# Exercises in nanobody design against an SCP domain protein

The target is an SCP domain-containing protein from Propionibacteriaceae, possibly a single domain of it.

Target sequence: MNRSGKSLVSTAIASAVLGVASMSAPVASAAVQEMNPQEQEVLRLVNVERAKAGCGPVAENPALASSARAHSTDMAQNNYFSHTSQDGRSPFERMRAAGYTGSRMAENIAAGQPTPAAVMESWMNSAGHRANILNCAYTDLGVGYATGGQYGTYWTQNFGG

Starting nanobody: QVQLVETGGGSVQAGDSLTLSCAASERISSIYVMGWYRQVPGKEREPVAALWIKYDYTNYADSVEGRFTISRDNAKNTMYLRMSSLKPEDTAVYYCAATRRGGWPDEIDYWGQGTQVTVSS

Computed backbone of the complex, before any changes:
């Protein structure tokens, strides 16, 4: 009685699992225009002055930053210095057009200052500009820095709260 | 109170050089920023050059960059504007300006009386 029994050889295949480090790129969050180093330093120095005065800090606001950057760029490119842009808009109209919804708004501008420290010194030694920086009711800030034009540099602060 | 007195204006030919002086009534080392403006009749004053005293920094209007040089002599309490390669469009009254402290350019504290520069073609 011949039954052909085939031997089953169980071959254990040792799978070397190479730990491939999952290089999952983080999902990009909604892009916010990044502050340049000059704009970052102005924000920092504003909050230094506000802390001395007993105010809460202001935070960067994307709508106010967009409005402030656009205004500094416009002044530099078109060689003017004014709160009123050449299309006739006030600072408040520009901030609203950029999407800012806060009820309190103010603007400081300056031109020619070579550094964030210089522009902050200029504003803090001006009663009207200082009053905006030290208004504790503001919670939001946008900073705009541009180069070029007749003054070489242009600076805008848009406050909100 | 700072008083500013300009000198050195006059009539020259295109391509010539001219140096303006601005004498200050107090030490310029205590001034935040000094500068030169110019005015053509019927137009607003326009910036020409600025000297940021504390920061030892200068800037120039695009129309004069590379031709004009702002400088100072602290011992004489004097700021200078050396104007080279002059053009007929540089014809204007030139004013010295200063801010002891506070905002620039919207809070200029002191102005000189002006000096005429005329450049013939």
């Amino acid at each position: 009685m011949n039954r052909s029994g085939k031997s089953l050889v169980s071959t254990a295949i040792a799978s070397a699992v190479l730990g491939v480090a999952s290089m999952s790129a983080p999902v990009a969050s909604a892009a916010v225009q990044e502050m340049n180093p000059q704009e970052q330093e102005v924000l920092r120095l504003v909050n230094v002055e506000r802390a001395k005065a007993g105010c809460g800090p202001v935070a960067e606001n994307p709508a106010l930053a967009s409005s402030a950057r656009a205004h500094s760029t416009d002044m530099a490119q078109n060689n003017y210095f004014s709160h009123t842009s050449q299309d006739g808009r006030s600072p408040f109209e520009r901030m609203r057009a950029a999407g800012y919804t806060g009820s309190r708004m103010a603007e400081n501008i300056a031109a020619g200052q070579p550094t964030p420290a210089a522009v902050m010194e200029s504003w803090m030694n001006s009663a009207g500009h200082r009053a905006n920086i030290l208004n504790c009711a503001y919670t939001d800030l946008g900073v705009g820095y541009a180069t070029g034009g007749q003054y070489g540099t242009y600076w805008t602060q848009n406050f909100g709260g | 109170q700072v008083q500013l007195v300009e000198t050195g204006g006059g009539s020259v030919q295109a391509g010539d050089s001219l140096t303006l002086s601005c004498a200050a009534s107090e030490r310029i080392s205590s001034i935040y920023v000094m500068g030169w403006y110019r005015q053509v009749p019927g137009k607003e004053r326009e910036p020409v050059a600025a000297l940021w005293i504390k920061y030892d920094y200068t800037n120039y209007a695009d129309s004069v960059e590379g031709r004009f040089t702002i400088s100072r002599d602290n011992a004489k309490n004097t700021m200078y504007l050396r104007m080279s390669s002059l053009k007929p469009e540089d014809t204007a009254v030139y004013y010295c300006a200063a801010t002891r402290r506070g905002g620039w350019p919207d809070e200029i504290d002191y102005w000189g009386q002006g000096t005429q520069v005329t450049v013939s073609s």

Numbering is sequential along each chain, with no antibody scheme. The target site combines a helical face (including A118, E121, S122, N125 and H129), a strand (I109 to A111), and loops bearing F81, G112 to T115, S126, Q150 and Y151.

All structures and binding effects here are computed predictions, not experimental measurements. Each mutant is made from and compared with the running best, initially the starting nanobody.

## 1. Y55M

Problem: What consequence would you predict for target engagement from Y55M, in CDR2?

Solution: Probably much weaker engagement. Tyrosine rests against target P114 and A118 and hydrogen-bonds to E121. Methionine keeps only the A118 contact, and binder R101 loses its bond to target N125. Small gains elsewhere apparently cannot compensate.

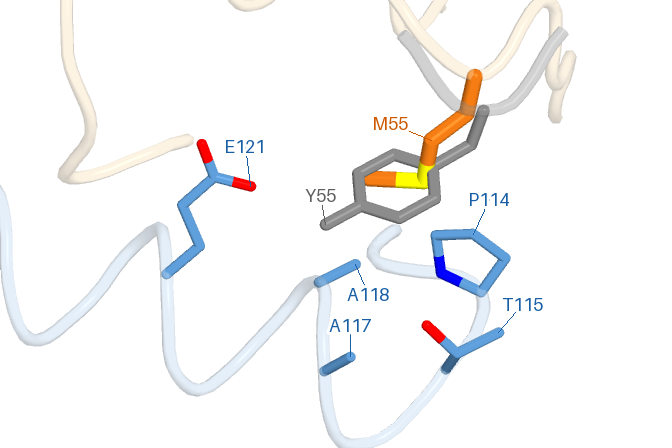
Y55M near target P114, A118 and E121, with the old side chain gray, the new one orange and target residues blue. Only one of the repeated predictions is pictured each time, with dashes for its possible hydrogen bonds; a bond that most other predictions lack is treated as absent in the text.

## 2. R101Y

Problem: What does R101Y, in CDR3, do to affinity?

Solution: It lowers predicted affinity. Arginine lies against target N125 and hydrogen-bonds to it, whereas tyrosine only grazes it. Some CDR2 contacts also disappear. A long, flexible donor seems better suited to reaching this amide.

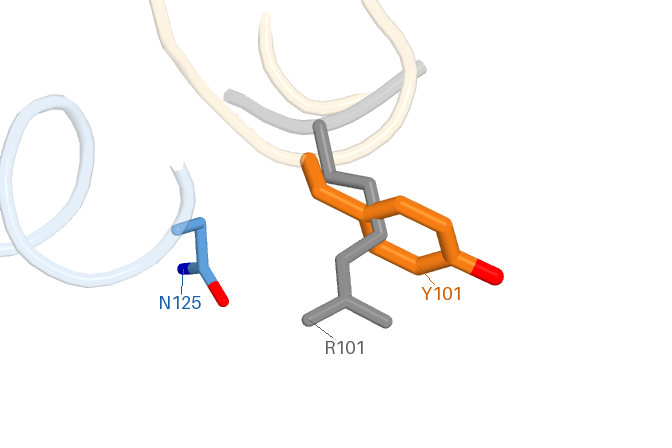
R101Y beside target N125.

## 3. G103Y

Problem: Is G103Y, in CDR3, likely to harm binding?

Solution: Yes, likely very harmful. Glycine sits lightly against target S122 and S126, and the mutant has no reliable placement. The aromatic ring may be too bulky for the available space.

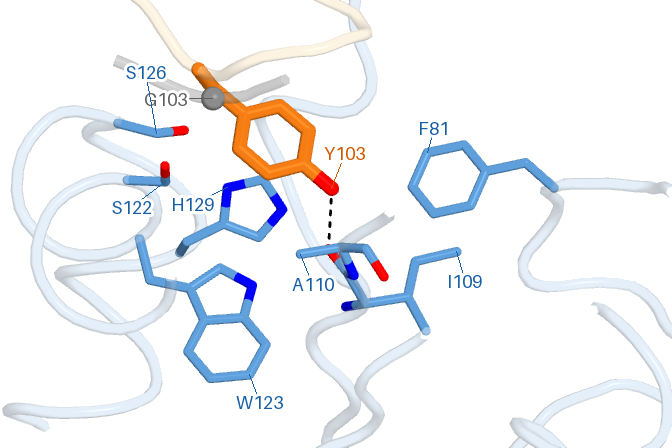
G103Y with target I109, A110, S122, S126 and H129.

## 4. Y32K

Problem: How should Y32K, in CDR1, affect target engagement?

Solution: Engagement is probably much weaker. Tyrosine packs against target E121 and S122 and bonds to the A118 backbone. Although E121 might attract lysine, no dependable complex emerges. Partly burying a charge here may cost too much.

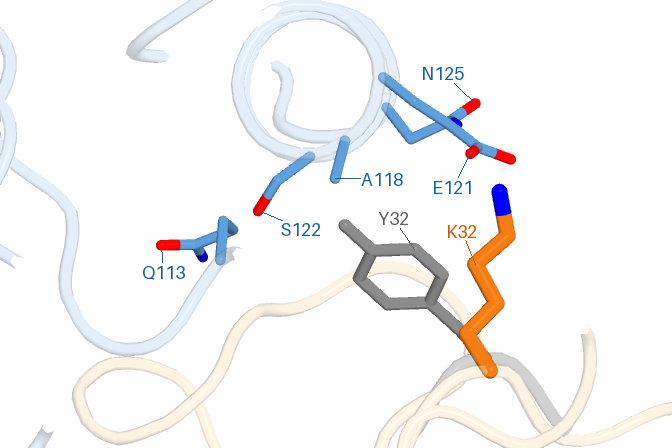
Y32K overlaid on the earlier pose, near target A118, E121 and S122.

## 5. W104Q

Problem: What happens to affinity with W104Q, in CDR3?

Solution: Predicted affinity falls sharply. Binder W104 bonds through its backbone to target Q113 and S122. Glutamine has the same backbone groups, yet the mutant's position is uncertain, suggesting that the indole fills space or holds the loop in shape.

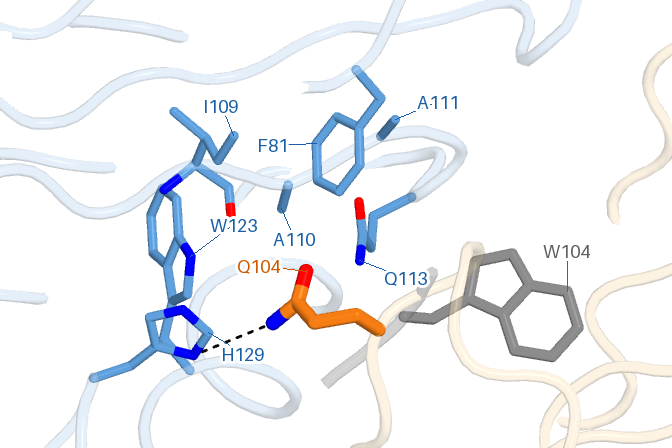
W104Q among target F81, A111, Q113 and W123.

## 6. Y55D

Problem: Is Y55D, in CDR2, likely to impair binding?

Solution: Yes, it likely does. Aspartate gives up tyrosine's packing on target P114 and A118 and places a negative charge beside E121, the former hydrogen-bond partner. Repulsion plausibly adds to the cost, and binder W52 and R101 also lose contacts.

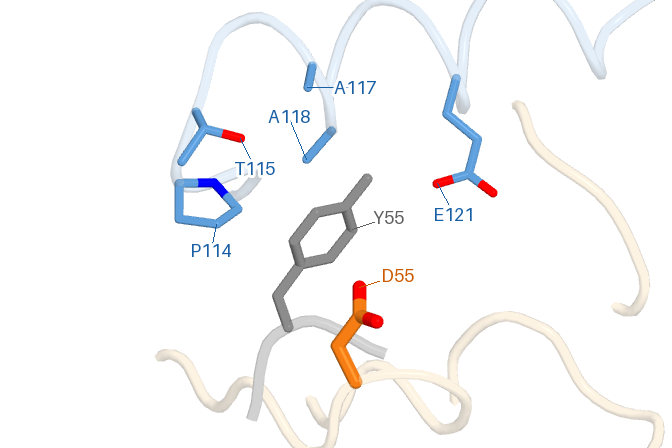
Y55D near target P114, A118 and E121.

## 7. E107Q

Problem: What do you predict for target engagement after E107Q, in CDR3?

Solution: Probably weaker engagement. Both side chains hydrogen-bond to target S126, so that bond does not explain the result. The effect may be indirect: binder R101 loses its bond to target N125, and bonding to target S122 shifts from binder G102 to G103.

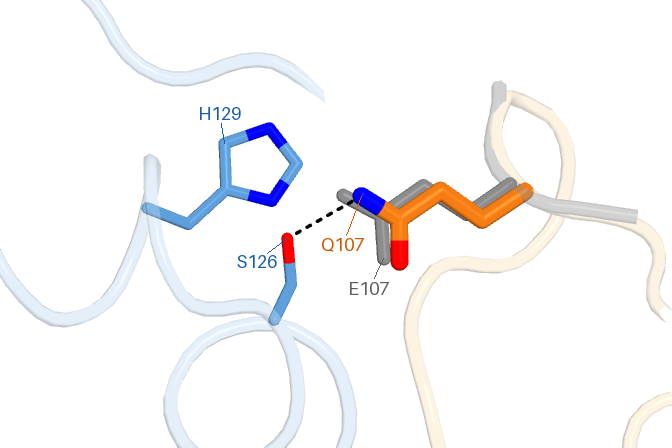
E107Q beside target S126 and H129.

## 8. N59G

Problem: What does N59G, in CDR2, do to affinity?

Solution: It greatly lowers predicted affinity. Asparagine hydrogen-bonds to the target at G112 and Y151, and without it the nanobody cannot be placed confidently. Glycine removes the bonding amide and may also loosen the binder's backbone.

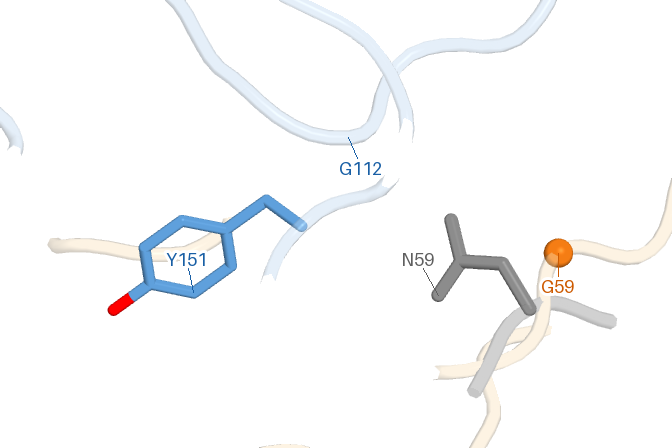
N59G with target G112 and Y151.

## 9. Y55L

Problem: Would you expect Y55L, in CDR2, to hurt binding?

Solution: Yes, it is likely harmful. Leucine only brushes target P114 and A118 and cannot replace tyrosine's bond to E121. Binder K54 loses its salt bridge to that glutamate, and binder W52 loses contacts too. Hydrophobicity alone seems insufficient.

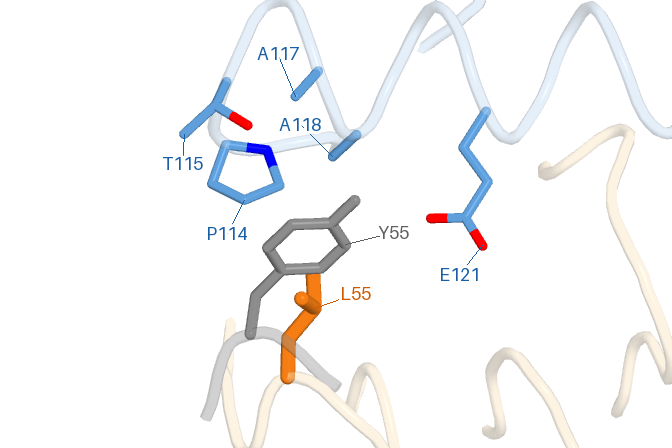
Y55L near target P114, A118 and E121.

## 10. Y55S

Problem: How should target engagement respond to Y55S, in CDR2?

Solution: It probably weakens greatly, and no trustworthy pose is found. Serine retains a hydroxyl but is presumably too short to reach target E121 while covering P114 and A118 as tyrosine does.

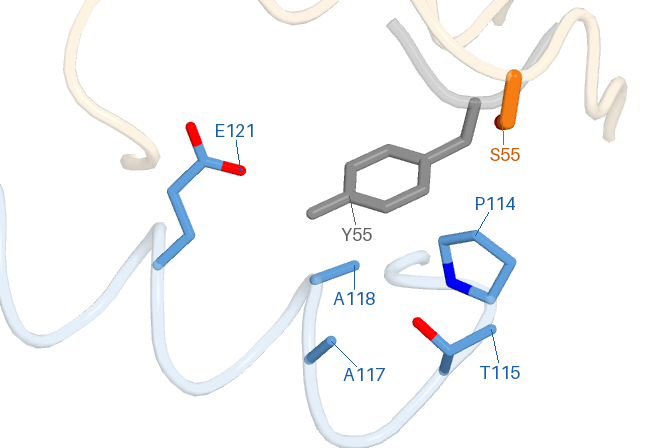
Y55S overlaid on the earlier pose, near target P114, A118 and E121.

## 11. Y57H

Problem: What does Y57H, in CDR2, do to affinity?

Solution: It raises predicted affinity, and this mutant becomes the running best. Both rings pack against target P114, while binder framework residue Y37 gains packing on target Y151. The smaller ring may let the nanobody settle better, though the contacts at position 57 offer no explanation.

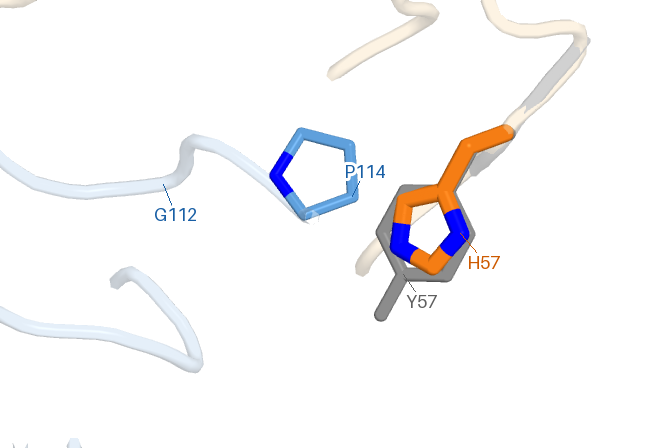
Y57H beside target G112 and P114.

## 12. P105L

Problem: Is P105L, in CDR3, likely to harm binding?

Solution: Yes, likely severely. Proline nestles among target F81, A111 and Y151, while leucine yields no convincing complex. Since both are nonpolar, proline's compact shape and backbone restraint are probably what matter.

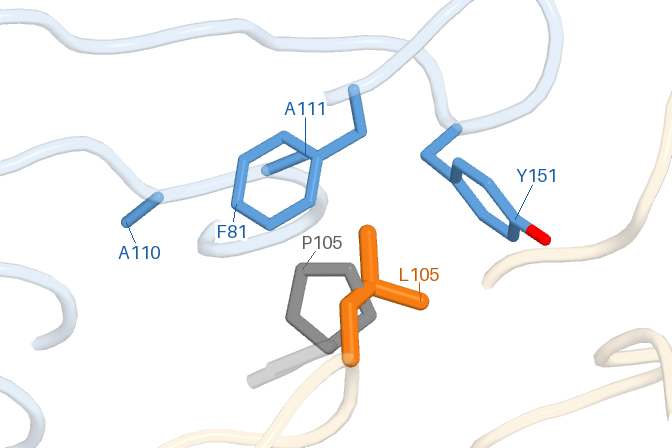
P105L among target F81, A111 and Y151.

## 13. E107S

Problem: What consequence should E107S, in CDR3, have for target engagement?

Solution: Probably weaker engagement. Glutamate bonds to target S126, but serine, apparently too short, makes no lasting contact. Binder Y37 also loses its packing on target Y151, and binder W104 its backbone bond to target A111.

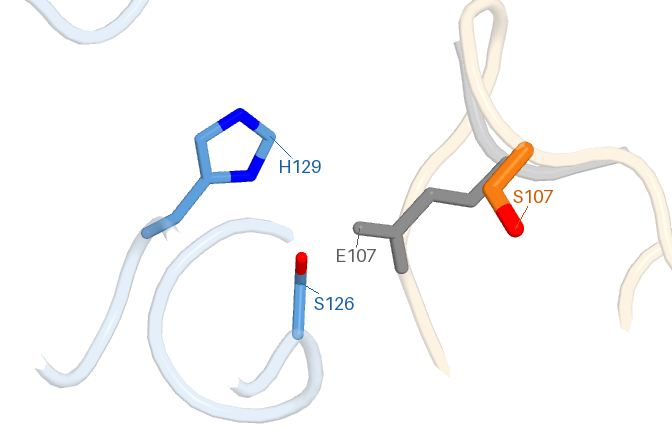
E107S beside target S126 and H129.

## 14. Y32N

Problem: What happens to affinity with Y32N, in CDR1?

Solution: Predicted affinity is about unchanged, and the substitution is not kept. Asparagine only skims target E121 and S122, giving up tyrosine's packing and its bonds to A118 and S122. The contacts do not explain this tolerance, though those bonds may contribute little overall.

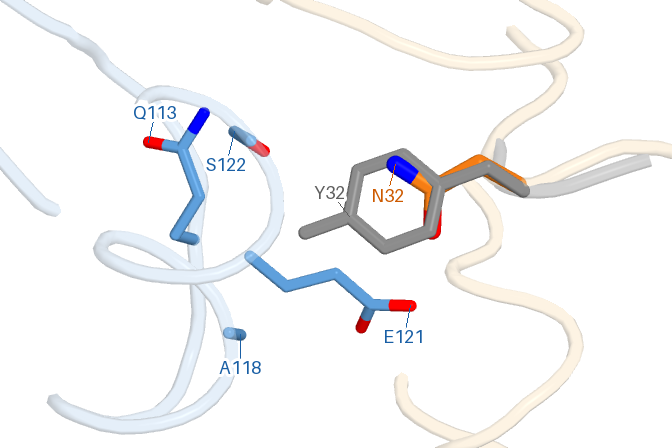
Y32N near target A118, E121 and S122.

## 15. Y32F

Problem: Is Y32F, in CDR1, likely to harm binding?

Solution: No, it is likely beneficial, and it joins Y57H in the running best. Phenylalanine preserves the packing on target E121 and S122 while dropping the bonds to A118 and S122. Those bonds may not have repaid the cost of stripping water from tyrosine's hydroxyl.

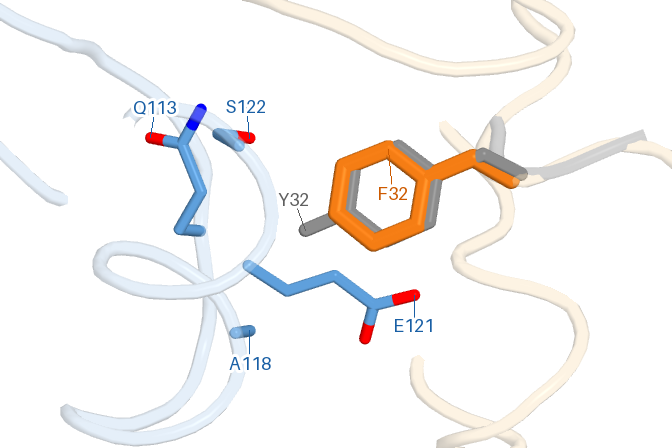
Y32F near target A118, E121 and S122.

## 16. G103N

Problem: What do you predict for target engagement after G103N, in CDR3?

Solution: Probably stronger engagement, and the substitution is carried forward. Where glycine scarcely met the target, asparagine bonds to the I109 backbone and S122 and packs against A110 and H129. Binder D106 loses its bond to target H129, and binder E107 its packing on target S126. The trade appears worthwhile, perhaps because a small amide finds polar partners in a space too tight for tyrosine.

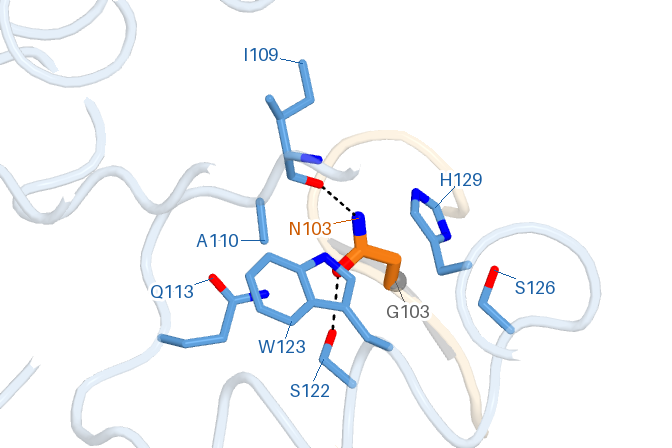
G103N with target I109, A110, S122 and H129.

## 17. D106P

Problem: What does D106P, in CDR3, do to affinity?

Solution: It sharply lowers predicted affinity. In the running best, aspartate leans on target F81, whereas the mutant has no well-defined bound position. A proline directly after binder P105 may force the loop into an unsuitable shape.

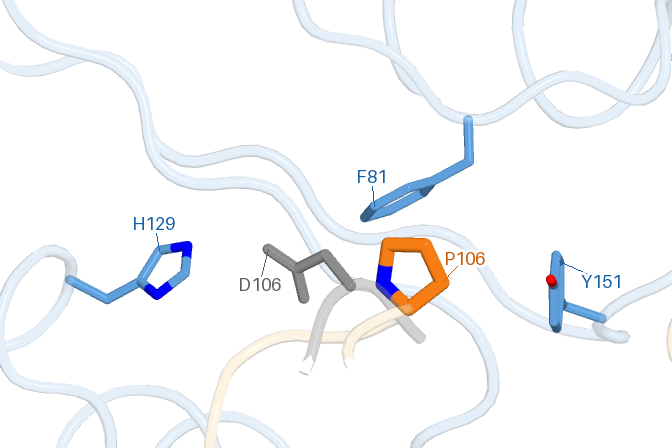
D106P overlaid on the earlier pose, near target F81, H129 and Y151.

## What the predictions favor

The best design combines Y32F, Y57H and G103N. It is predicted to bind far better than the starting nanobody, with a confidently modelled interface.

Final sequence: QVQLVETGGGSVQAGDSLTLSCAASERISSIFVMGWYRQVPGKEREPVAALWIKYDHTNYADSVEGRFTISRDNAKNTMYLRMSSLKPEDTAVYYCAATRRGNWPDEIDYWGQGTQVTVSS

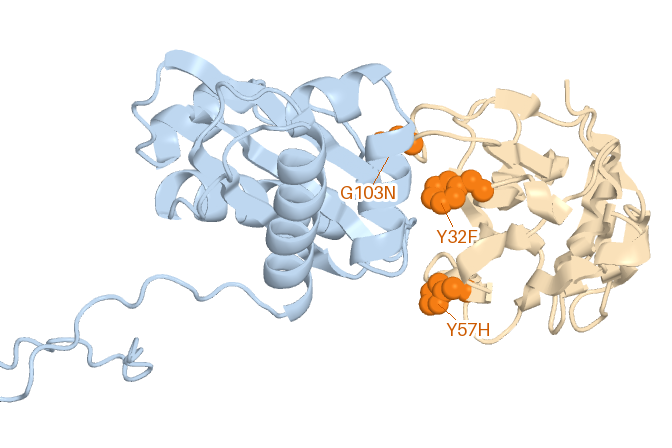
The final complex, with the target pale blue, the binder pale orange and the Y32F, Y57H and G103N side chains as orange spheres.

Against the target helix, the predictions favor an uncharged ring at binder position 32, with phenylalanine the best tried. At position 55 they favor tyrosine, which both packs and bonds to target E121, alongside the salt bridge from binder K54. Binder W52, a compact H57 ring and the N59 amide hold the target's G112 to P114 loop, while framework Y37, E46, P47 and A61 meet target Q150 and Y151.

In CDR3, they favor a small amide at 103, tryptophan at 104 and proline at 105, flanked by long polar R101 and E107, which reach target N125 and S126. They disfavor lysine at 32, nonaromatic replacements at 55, glycine at 59, a bulky ring at 101 or 103, proline at 106, and neutralizing or shortening binder E107.